# Substitutions in a minibinder against nucleoid-associated protein GX546_01680

The target is nucleoid-associated protein GX546_01680 from an Acholeplasmataceae bacterium.

Target sequence (possibly one domain of the protein): MNRDMIKKLQKLQKEMQEAQEKIELTEFIGRASGCEVVMQGNRRLLDVTITKELLEDVEILEEVIIVAVNDALNQIDDTTEKVMGKYASMGGFGF

Starting minibinder, the first baseline: DEAERLVKENIREIVRELRSLQRAATRAASSGGSSREEQERYYKQMKALINNRFQKLIEALAA

The two are predicted to dock like this:
């Protein structure tokens, strides 16, 4: 009977769900010259801040916003991989 | 122990599958600004993946 192992798996399932939920609610700041964006780990964009200088050239503004958003997305991916990779490498949650 | 090996392999598979969904969500967000509804579908899939794969593994161990 694998009752002890099943209890450990139920705990691990809860821990992974909580970790994923925590990441989804975490705010990440993506940056490019003159632009900052705030994005949650669920990839919802919460805020954009732009310097007045960027308003003078729409093509540059568009490029800088794209770079800042992708920077935030990269941080979300990096954080998720670090957190979830821990579970894959643990050798079975204390086994 | 075969049960411990099964668990370890399944956990690695779950993380790999979750990473694949994460990458799909990122591609959708970066290519044209995916809608709130599209990102909600990815989050639901990630949560369902964790729940379904753990439930299946637990049932296999309980059998």

Every structure and every change in binding described here was calculated by a model; none was measured in an experiment.

## K8Y + T26R + I50S + F54L

The variant carrying K8Y, T26R, I50S and F54L was predicted to bind far more weakly than the baseline. In the binder's first helix, Lys8 had packed on the target's Gly91, and Thr26 had hydrogen-bonded to the target's Arg43 and Asp77. In the second helix, Ile50 had packed on the target's Gln17, and Phe54 on its Leu9, Leu12, Gln13 and Met16. The model gave no trustworthy placement for the variant, so its new contacts are unknown. Loss of nonpolar bulk at 50 and 54 may have contributed, but four simultaneous changes cannot be separated.

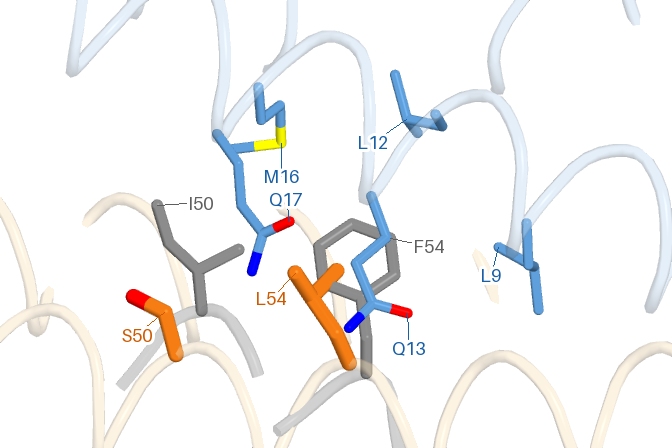
F54L and I50S, with the new side chains in orange, the old ones in gray and the target's Leu9, Leu12, Gln13, Met16 and Gln17 in blue; the variant is laid onto the earlier design's pose. Only one of the repeated predictions is pictured each time, with dashes for its possible hydrogen bonds; the text counts only contacts that most of the models share.

## E4K + K47Q + F54R + L61F

With E4K, K47Q, F54R and L61F together, the variant came out far behind in the prediction. Glu4 and Lys47 had made only light contact with the target. Phe54 had sat against the target's Leu9, Leu12, Gln13 and Met16, while Leu61, near the end of the second helix, had packed on the target's Met5 and Ile6. The new arrangement could not be modelled reliably. A plausible reason is that F54R set a charge among largely nonpolar neighbors, though the other three substitutions may share the blame.

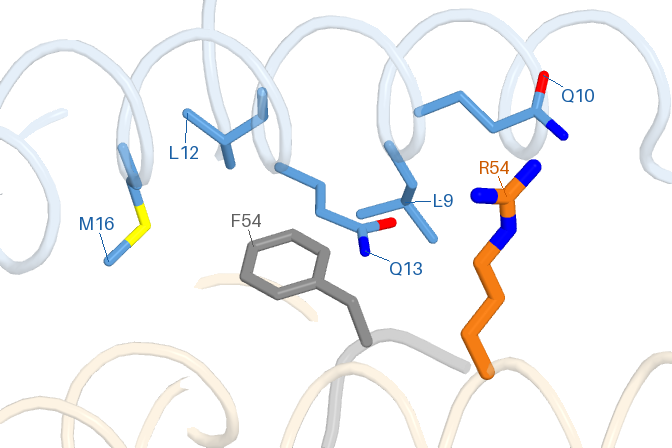
F54R, laid onto the earlier design's pose, with the target's Leu9, Gln10, Leu12, Gln13 and Met16.

## V15A

V15A, made alone, was predicted to leave binding about where it was. Val15 in the first helix had packed on the target's Met84 and Ala88; the smaller Ala15 kept only Ala88. Nearby, the binder's Gln22 exchanged its contacts with the target's Asp77 for a hydrogen bond to the target's Arg43, and Ser30 gained one to the target's Asn70. These gains may have offset the lost packing. The baseline kept Val15.

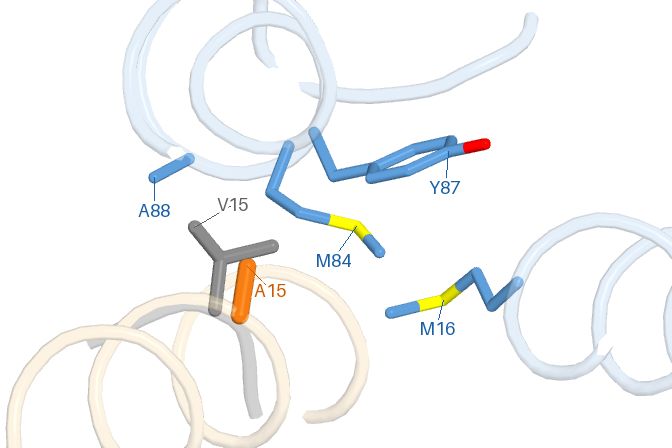
V15A, with the target's Met16, Met84, Tyr87 and Ala88.

## F54K + L61A

F54K and L61A together were predicted to weaken binding by a large margin. Phe54 had covered the target's Leu9, Leu12, Gln13 and Met16. Leu61 had packed on the target's Met5 and Ile6, and its backbone had hydrogen-bonded to the target's Asn2. No dependable pose emerged for the variant. The likely cost was in nonpolar contact, since one substitution brought in a charge and the other removed bulk, but the pair leaves their shares unknown.

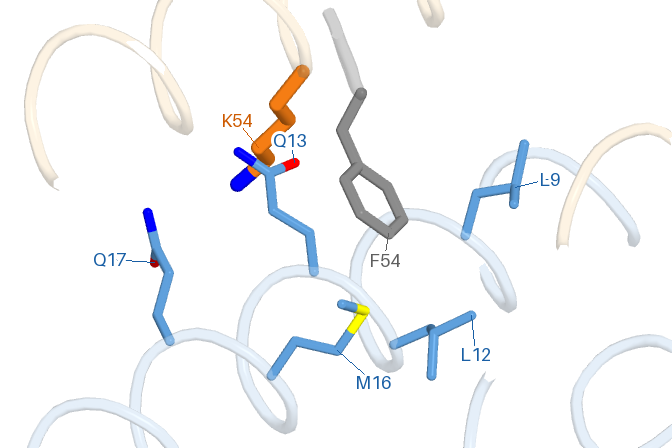
F54K, laid onto the earlier design's pose, with the target's Leu9, Leu12, Gln13, Met16 and Gln17.

## K47T + F54M

The variant with K47T and F54M was expected to be a much weaker binder. Lys47 had brushed the target's Gln17, Glu21 and Glu24, whereas Phe54 had packed firmly on the target's Leu9, Leu12, Gln13 and Met16. The model was unsure where the altered binder would sit. Met54 is nonpolar but lacks an aromatic ring, which may matter here. Still, K47T also removed a positive charge near two target glutamates, so the cause stays open.

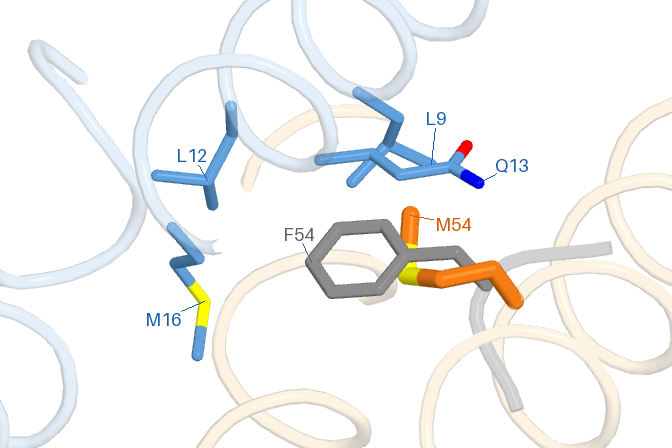
F54M, laid onto the earlier design's pose, with the target's Leu9, Leu12, Gln13 and Met16.

## A3F + K8S + Q22L + A62P

A3F, K8S, Q22L and A62P in one variant gave a predicted loss in binding. In the first helix, Ala3 had packed on the target's Met5, Lys8 on its Gly91, and Gln22 had hydrogen-bonded to both the side chain and the backbone of its Asp77. Ala62, at the far end of the second helix, had hardly met the target's Ile6. The variant's pose was too uncertain to read. One possible factor is that a leucine side chain at 22 cannot form hydrogen bonds, but no single substitution was isolated.

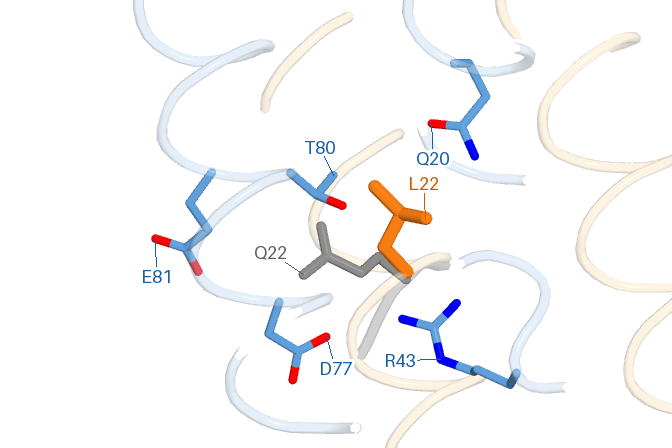
Q22L, with the target's Gln20, Arg43, Asp77, Thr80 and Glu81.

## Y43W + I58Q

Y43W plus I58Q came out behind in the prediction. Both positions are in the second helix. Tyr43 had packed on the target's Glu24 and Asn42 and hydrogen-bonded to the backbone of Asn42; Trp43 packed on and hydrogen-bonded to Glu24 but lost Asn42. Ile58 had packed on the target's Ile6 and Leu9. Gln58 kept Leu9 and gained hydrogen bonds to the target's Gln10 and Gln13, while Leu61 lost its packing on Ile6. The new hydrogen bonds apparently did not repay the lost nonpolar contact, though two changes were in play.

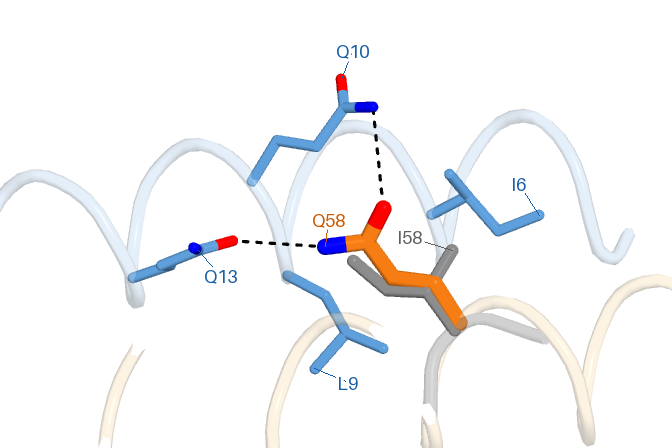
I58Q, with the target's Ile6, Leu9, Gln10 and Gln13.

## K8L + L61K

The K8L and L61K variant was predicted to destabilize the complex strongly. Lys8 had packed on the target's Gly91, and Leu61 on its Met5 and Ile6. What replaced those contacts could not be modelled with confidence. A charged lysine next to Met5 and Ile6 is a reasonable suspect, but K8L was present too.

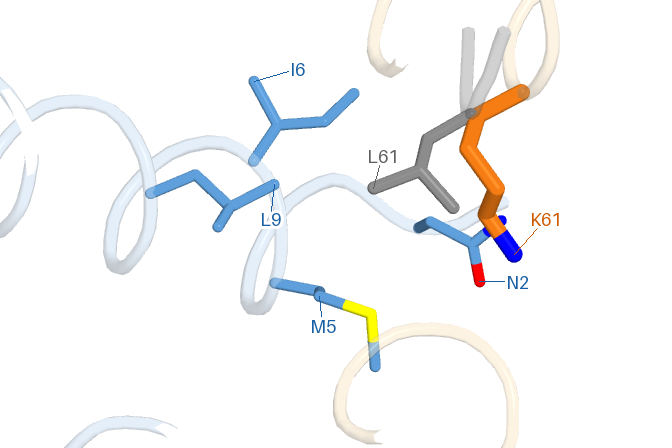
L61K, laid onto the earlier design's pose, with the target's Asn2, Met5, Ile6 and Leu9.

## T26D + A29I

T26D combined with A29I was expected to be a weaker binder. Thr26 had hydrogen-bonded to the target's Arg43 and Asp77, and Ala29, one turn along the first helix, had packed on the target's Arg43 and Leu73. The variant had no pose worth trusting. Asp26 would bring a negative charge close to the target's Asp77, a possible source of repulsion; the bulkier Ile29 might equally have been at fault.

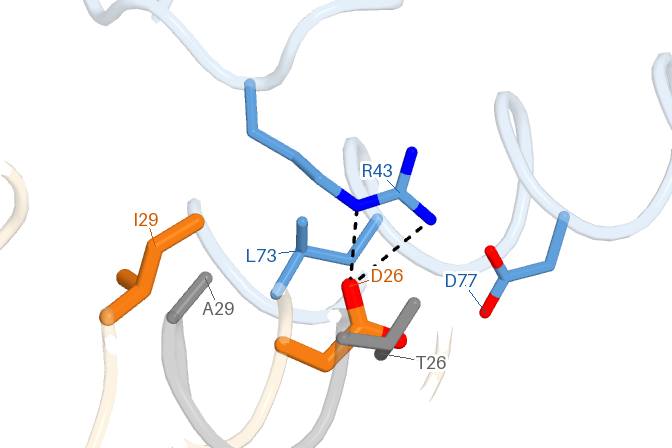
T26D and A29I, with the target's Arg43, Leu73 and Asp77.

## L18E + L57W

L18E and L57W together brought a large predicted loss. Leu18, in the first helix, had packed on the target's Met84; Leu57, in the second, had packed on its Leu9. The structure offered no reliable view of either replacement. Glu18 would swap a nonpolar side chain for a charged one beside Met84, which may have hurt, but the much larger Trp57 changed at the same time.

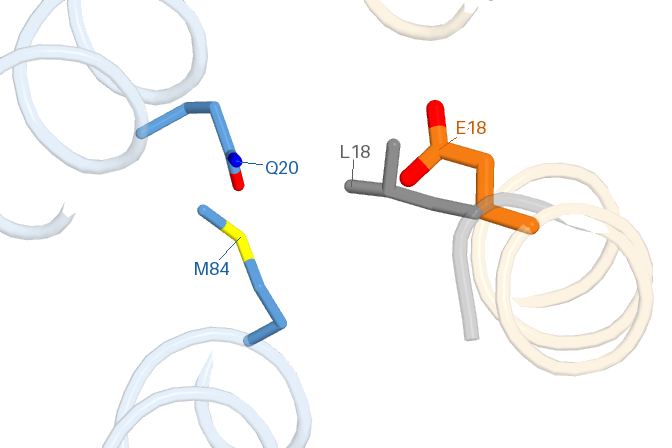
L18E, laid onto the earlier design's pose, with the target's Gln20 and Met84.

## I58L

I58L, a lone substitution, was predicted to weaken binding. Ile58 had packed on the target's Ile6 and Leu9, and the model could not place the variant confidently. Leucine and isoleucine are alike in size and polarity, so neither property explains the result. The baseline was still the starting design.

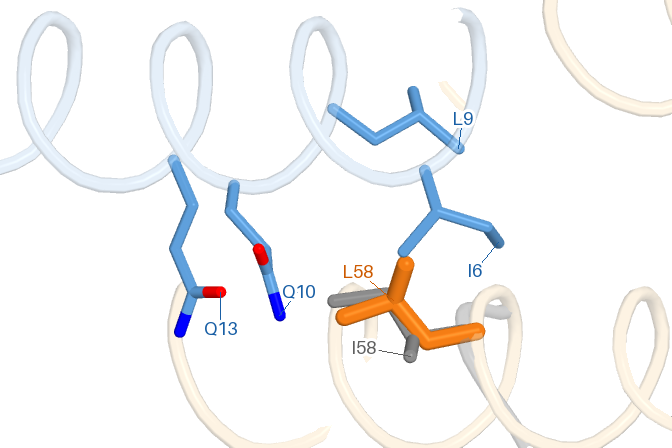
I58L, with the target's Ile6, Leu9, Gln10 and Gln13.

## V7F + K8R + V15I + L61K

The variant with V7F, K8R, V15I and L61K fell far behind in the prediction. Val7 had packed on the target's Met5, Leu9, Phe93 and Phe95, Lys8 on its Gly91, and Val15 on its Met84 and Ala88. Leu61 had rested on the target's Met5 and Ile6. None of the new contacts could be determined. Three substitutions added bulk and L61K put a charge near nonpolar residues; the latter may have counted, but the mixture hides individual effects.

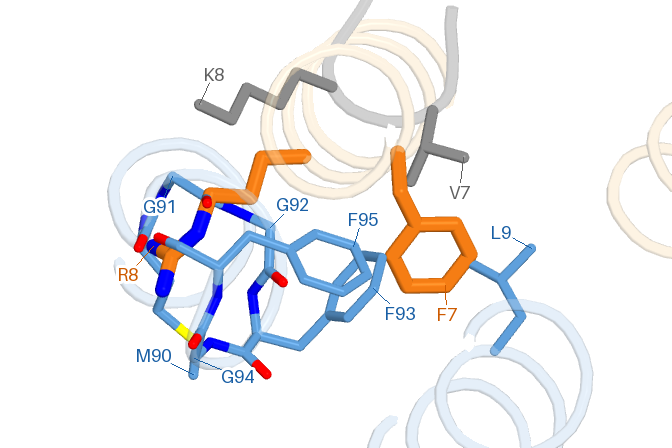
V7F and K8R, laid onto the earlier design's pose, with the target's Leu9, Met90, Gly91, Gly92, Phe93, Gly94 and Phe95.

## I58Y

I58Y, tested alone, was predicted to strengthen binding greatly, and it was carried forward as the new baseline. Ile58 had packed on the target's Ile6 and Leu9. Tyr58 kept Leu9, gave up Ile6 and added a hydrogen bond to the target's Gln13; elsewhere, Val7 lost its packing on the target's Met5. Tyrosine probably suits this place because it pairs an aromatic ring with a polar group, facing both a leucine and a glutamine.

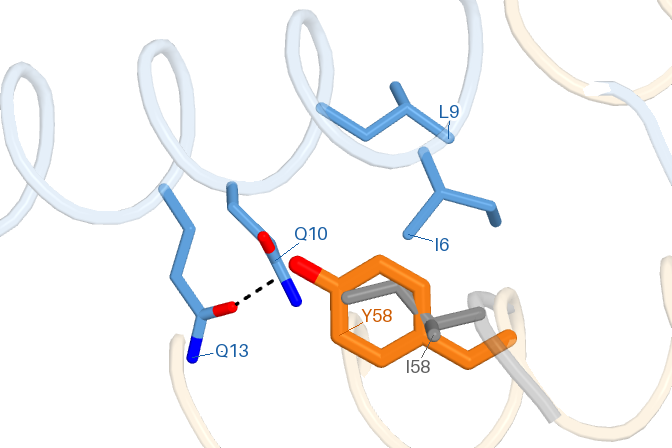
I58Y, with the target's Ile6, Leu9, Gln10 and Gln13.

## Y43E + F54L

Measured against the Tyr58 baseline, Y43E with F54L was expected to bind much more weakly. Tyr43 had packed on the target's Glu24 and Asn42, and Phe54 on its Leu9, Leu12, Gln13 and Met16. The prediction did not settle on a usable pose. Glu43 would face the target's Glu24 with the same charge, a possible penalty, while Leu54 lacked the aromatic ring; either or both could be responsible.

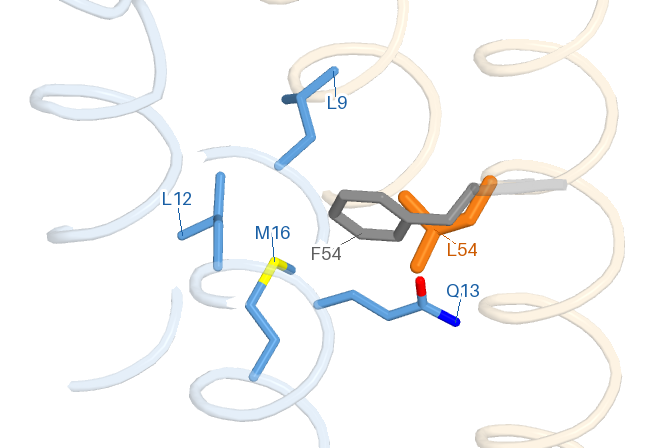
F54L, laid onto the earlier design's pose, with the target's Leu9, Leu12, Gln13 and Met16.

## L57F + L61V

L57F and L61V together were predicted to destabilize the complex by a wide margin. Leu57 had packed on the target's Leu9, and Leu61 on its Met5. Where the new side chains went is uncertain. Both replacements were nonpolar, so polarity is not the issue; a poorer fit in size is possible, with Phe57 larger and Val61 smaller.

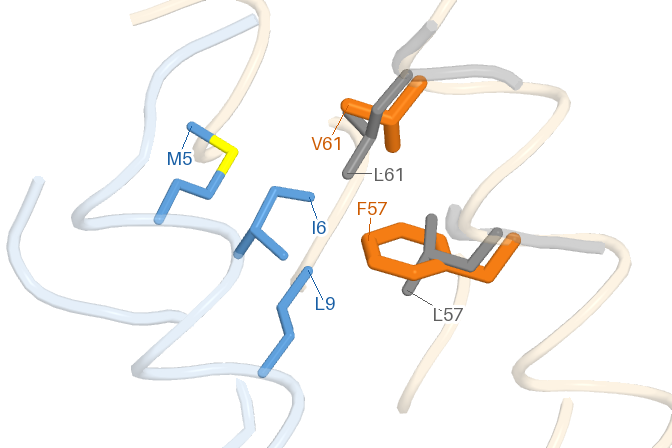
L61V and L57F, laid onto the earlier design's pose, with the target's Met5, Ile6 and Leu9.

## L18H + S30R

L18H plus S30R came out ahead in the prediction, and both joined the baseline. In the first helix, Leu18 had only grazed the target's Met16 and Met84; His18 packed on Met84 and hydrogen-bonded to the target's Gln20. Ser30 had hardly touched the target's Asn70 and Leu73, whereas Arg30 hydrogen-bonded to its Asn70 and Asn74. Ile11 lost its packing on the target's Gly91. Longer, polar side chains probably suited these polar neighbors, though the two contributions were not separated.

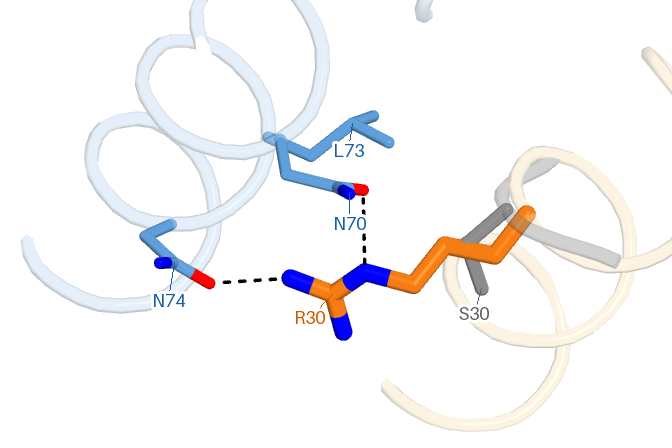
S30R, with the target's Asn70, Leu73 and Asn74.

## R30L + I50Y

R30L and I50Y together gave a large predicted loss. Leu30 packed on the target's Leu73 but lost the hydrogen bonds Arg30 had made to the target's Asn70 and Asn74. Tyr50 still packed on the target's Met16 and Gln17, as Ile50 had. His18 lost its contacts with the target's Gln20 and Met84, and Val7 lost Leu9, while Leu61 gained Ile6. The missing polar contacts may account for part of the drop, but its size is not fully explained. Arg30 and Ile50 stayed.

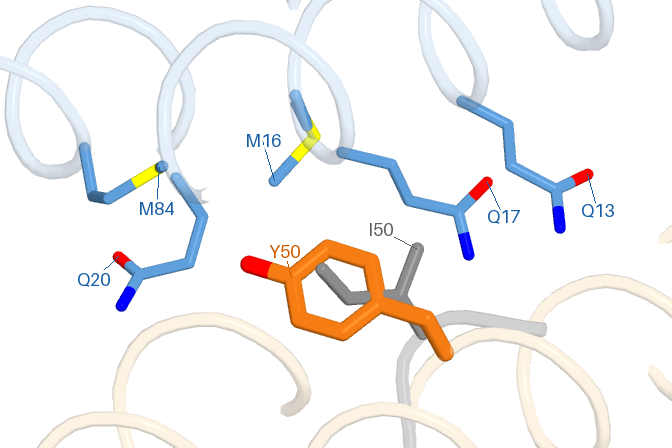
I50Y, with the target's Gln13, Met16, Gln17, Gln20 and Met84.

## R19L + Q22S + T26S + Y43R

The variant with R19L, Q22S, T26S and Y43R was expected to be a stronger binder, and all four substitutions entered the baseline. Leu19 packed on the target's Thr80 and Glu81 but gave up Arg19's salt bridge with Glu81. Ser22 hydrogen-bonded to the target's Arg43 through both side chain and backbone, while losing Gln22's packing on Thr80. Ser26 kept Thr26's hydrogen bonds to the target's Arg43 and Asp77. The binder's new Arg43 still packed on the target's Glu24, though no longer on Asn42, and Lys47 lost a salt bridge with the target's Glu21. Arg30 gained packing on the target's Asn70 and Leu73. Placing a positive side chain by Glu24 may have helped, but the mixed gains and losses do not show which substitution mattered.

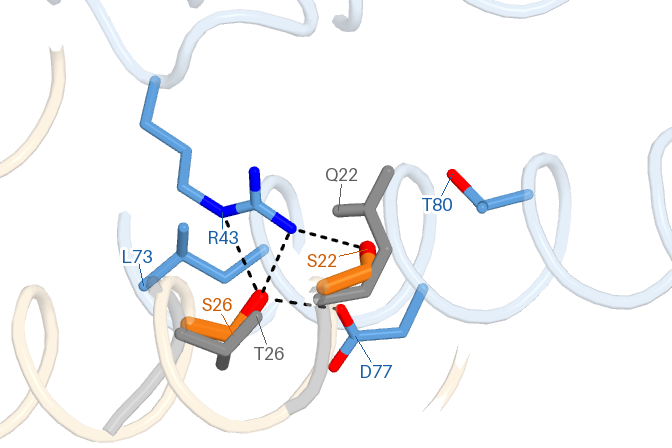
Q22S and T26S, with the target's Arg43, Leu73, Asp77 and Thr80.

## I11L + R12K

I11L and R12K left predicted binding essentially unchanged, so neither was adopted. Leu11 packed on the target's Leu12 just as Ile11 had, and Lys12 packed on its Ala88, which Arg12 had scarcely met. Tyr58 gained the target's Ile6, Leu61 regained a backbone hydrogen bond to its Asn2, and Ile50 lost its Met16. Both substitutions preserved the character of the side chain, which fits the small effect.

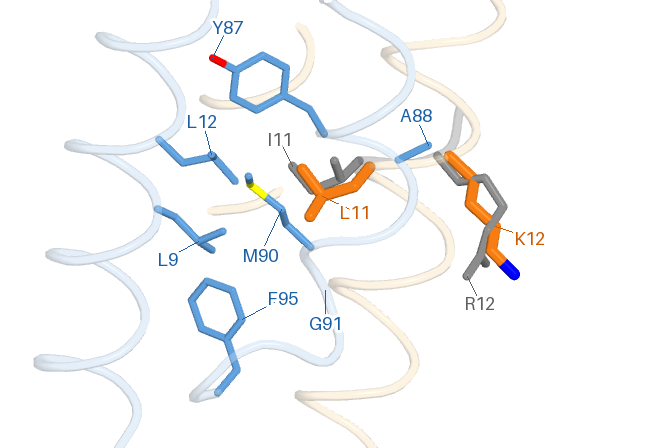
I11L and R12K, with the target's Leu9, Leu12, Tyr87, Ala88, Met90, Gly91 and Phe95.

## The final design

The overall best was the last baseline: the starting design plus I58Y, L18H, S30R, R19L, Q22S, T26S and Y43R. It was predicted to bind far more strongly than the start.

Final sequence: DEAERLVKENIREIVREHLSLSRAASRAARSGGSSREEQERYRKQMKALINNRFQKLYEALAA

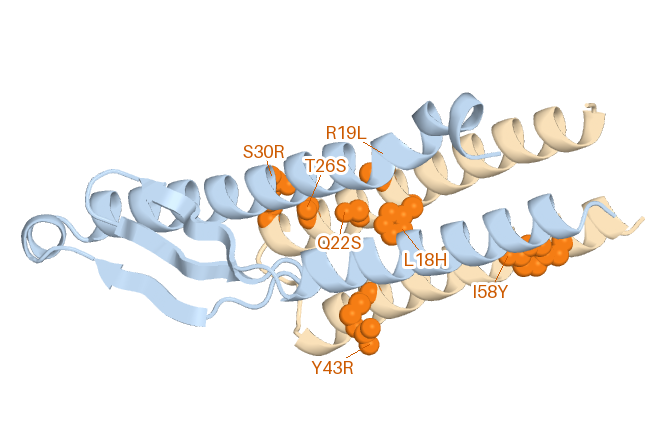
The whole final complex, with the target in pale blue, the binder in pale orange and the side chains that differ from the start as orange spheres.

## What this target wants from a binder

The predictions favor a second helix that lays nonpolar side chains along the target's Met5, Leu9, Leu12 and Met16. Phe54 appears central: leucine, methionine, lysine and arginine there all accompanied large predicted losses, although never as lone changes. Leu57 and Leu61 also look worth keeping, with the same reservation. Position 58 has the clearest evidence. Tyrosine alone brought a large predicted gain and leucine alone a loss, while glutamine, tested beside Y43W, suggested that hydrogen bonds without an aromatic ring are not enough.

Along the first helix, the predictions favor side chains matched to polar neighbors: histidine at 18 near the target's Gln20, arginine at 30 near its Asn70 and Asn74, and small serines at 22 and 26 near its Arg43 and Asp77. In the second helix, arginine at 43 suits the target's Glu24 better on paper than glutamate does. These choices arrived in groups, so their separate worth is unproven.

What to avoid, on this evidence, is charge at 54 or 61, and acidic side chains at 26 or 43, close to the target's own acids. Positions 11, 12 and 15 seem more forgiving of mild changes: V15A alone, and I11L with R12K, hardly moved the prediction.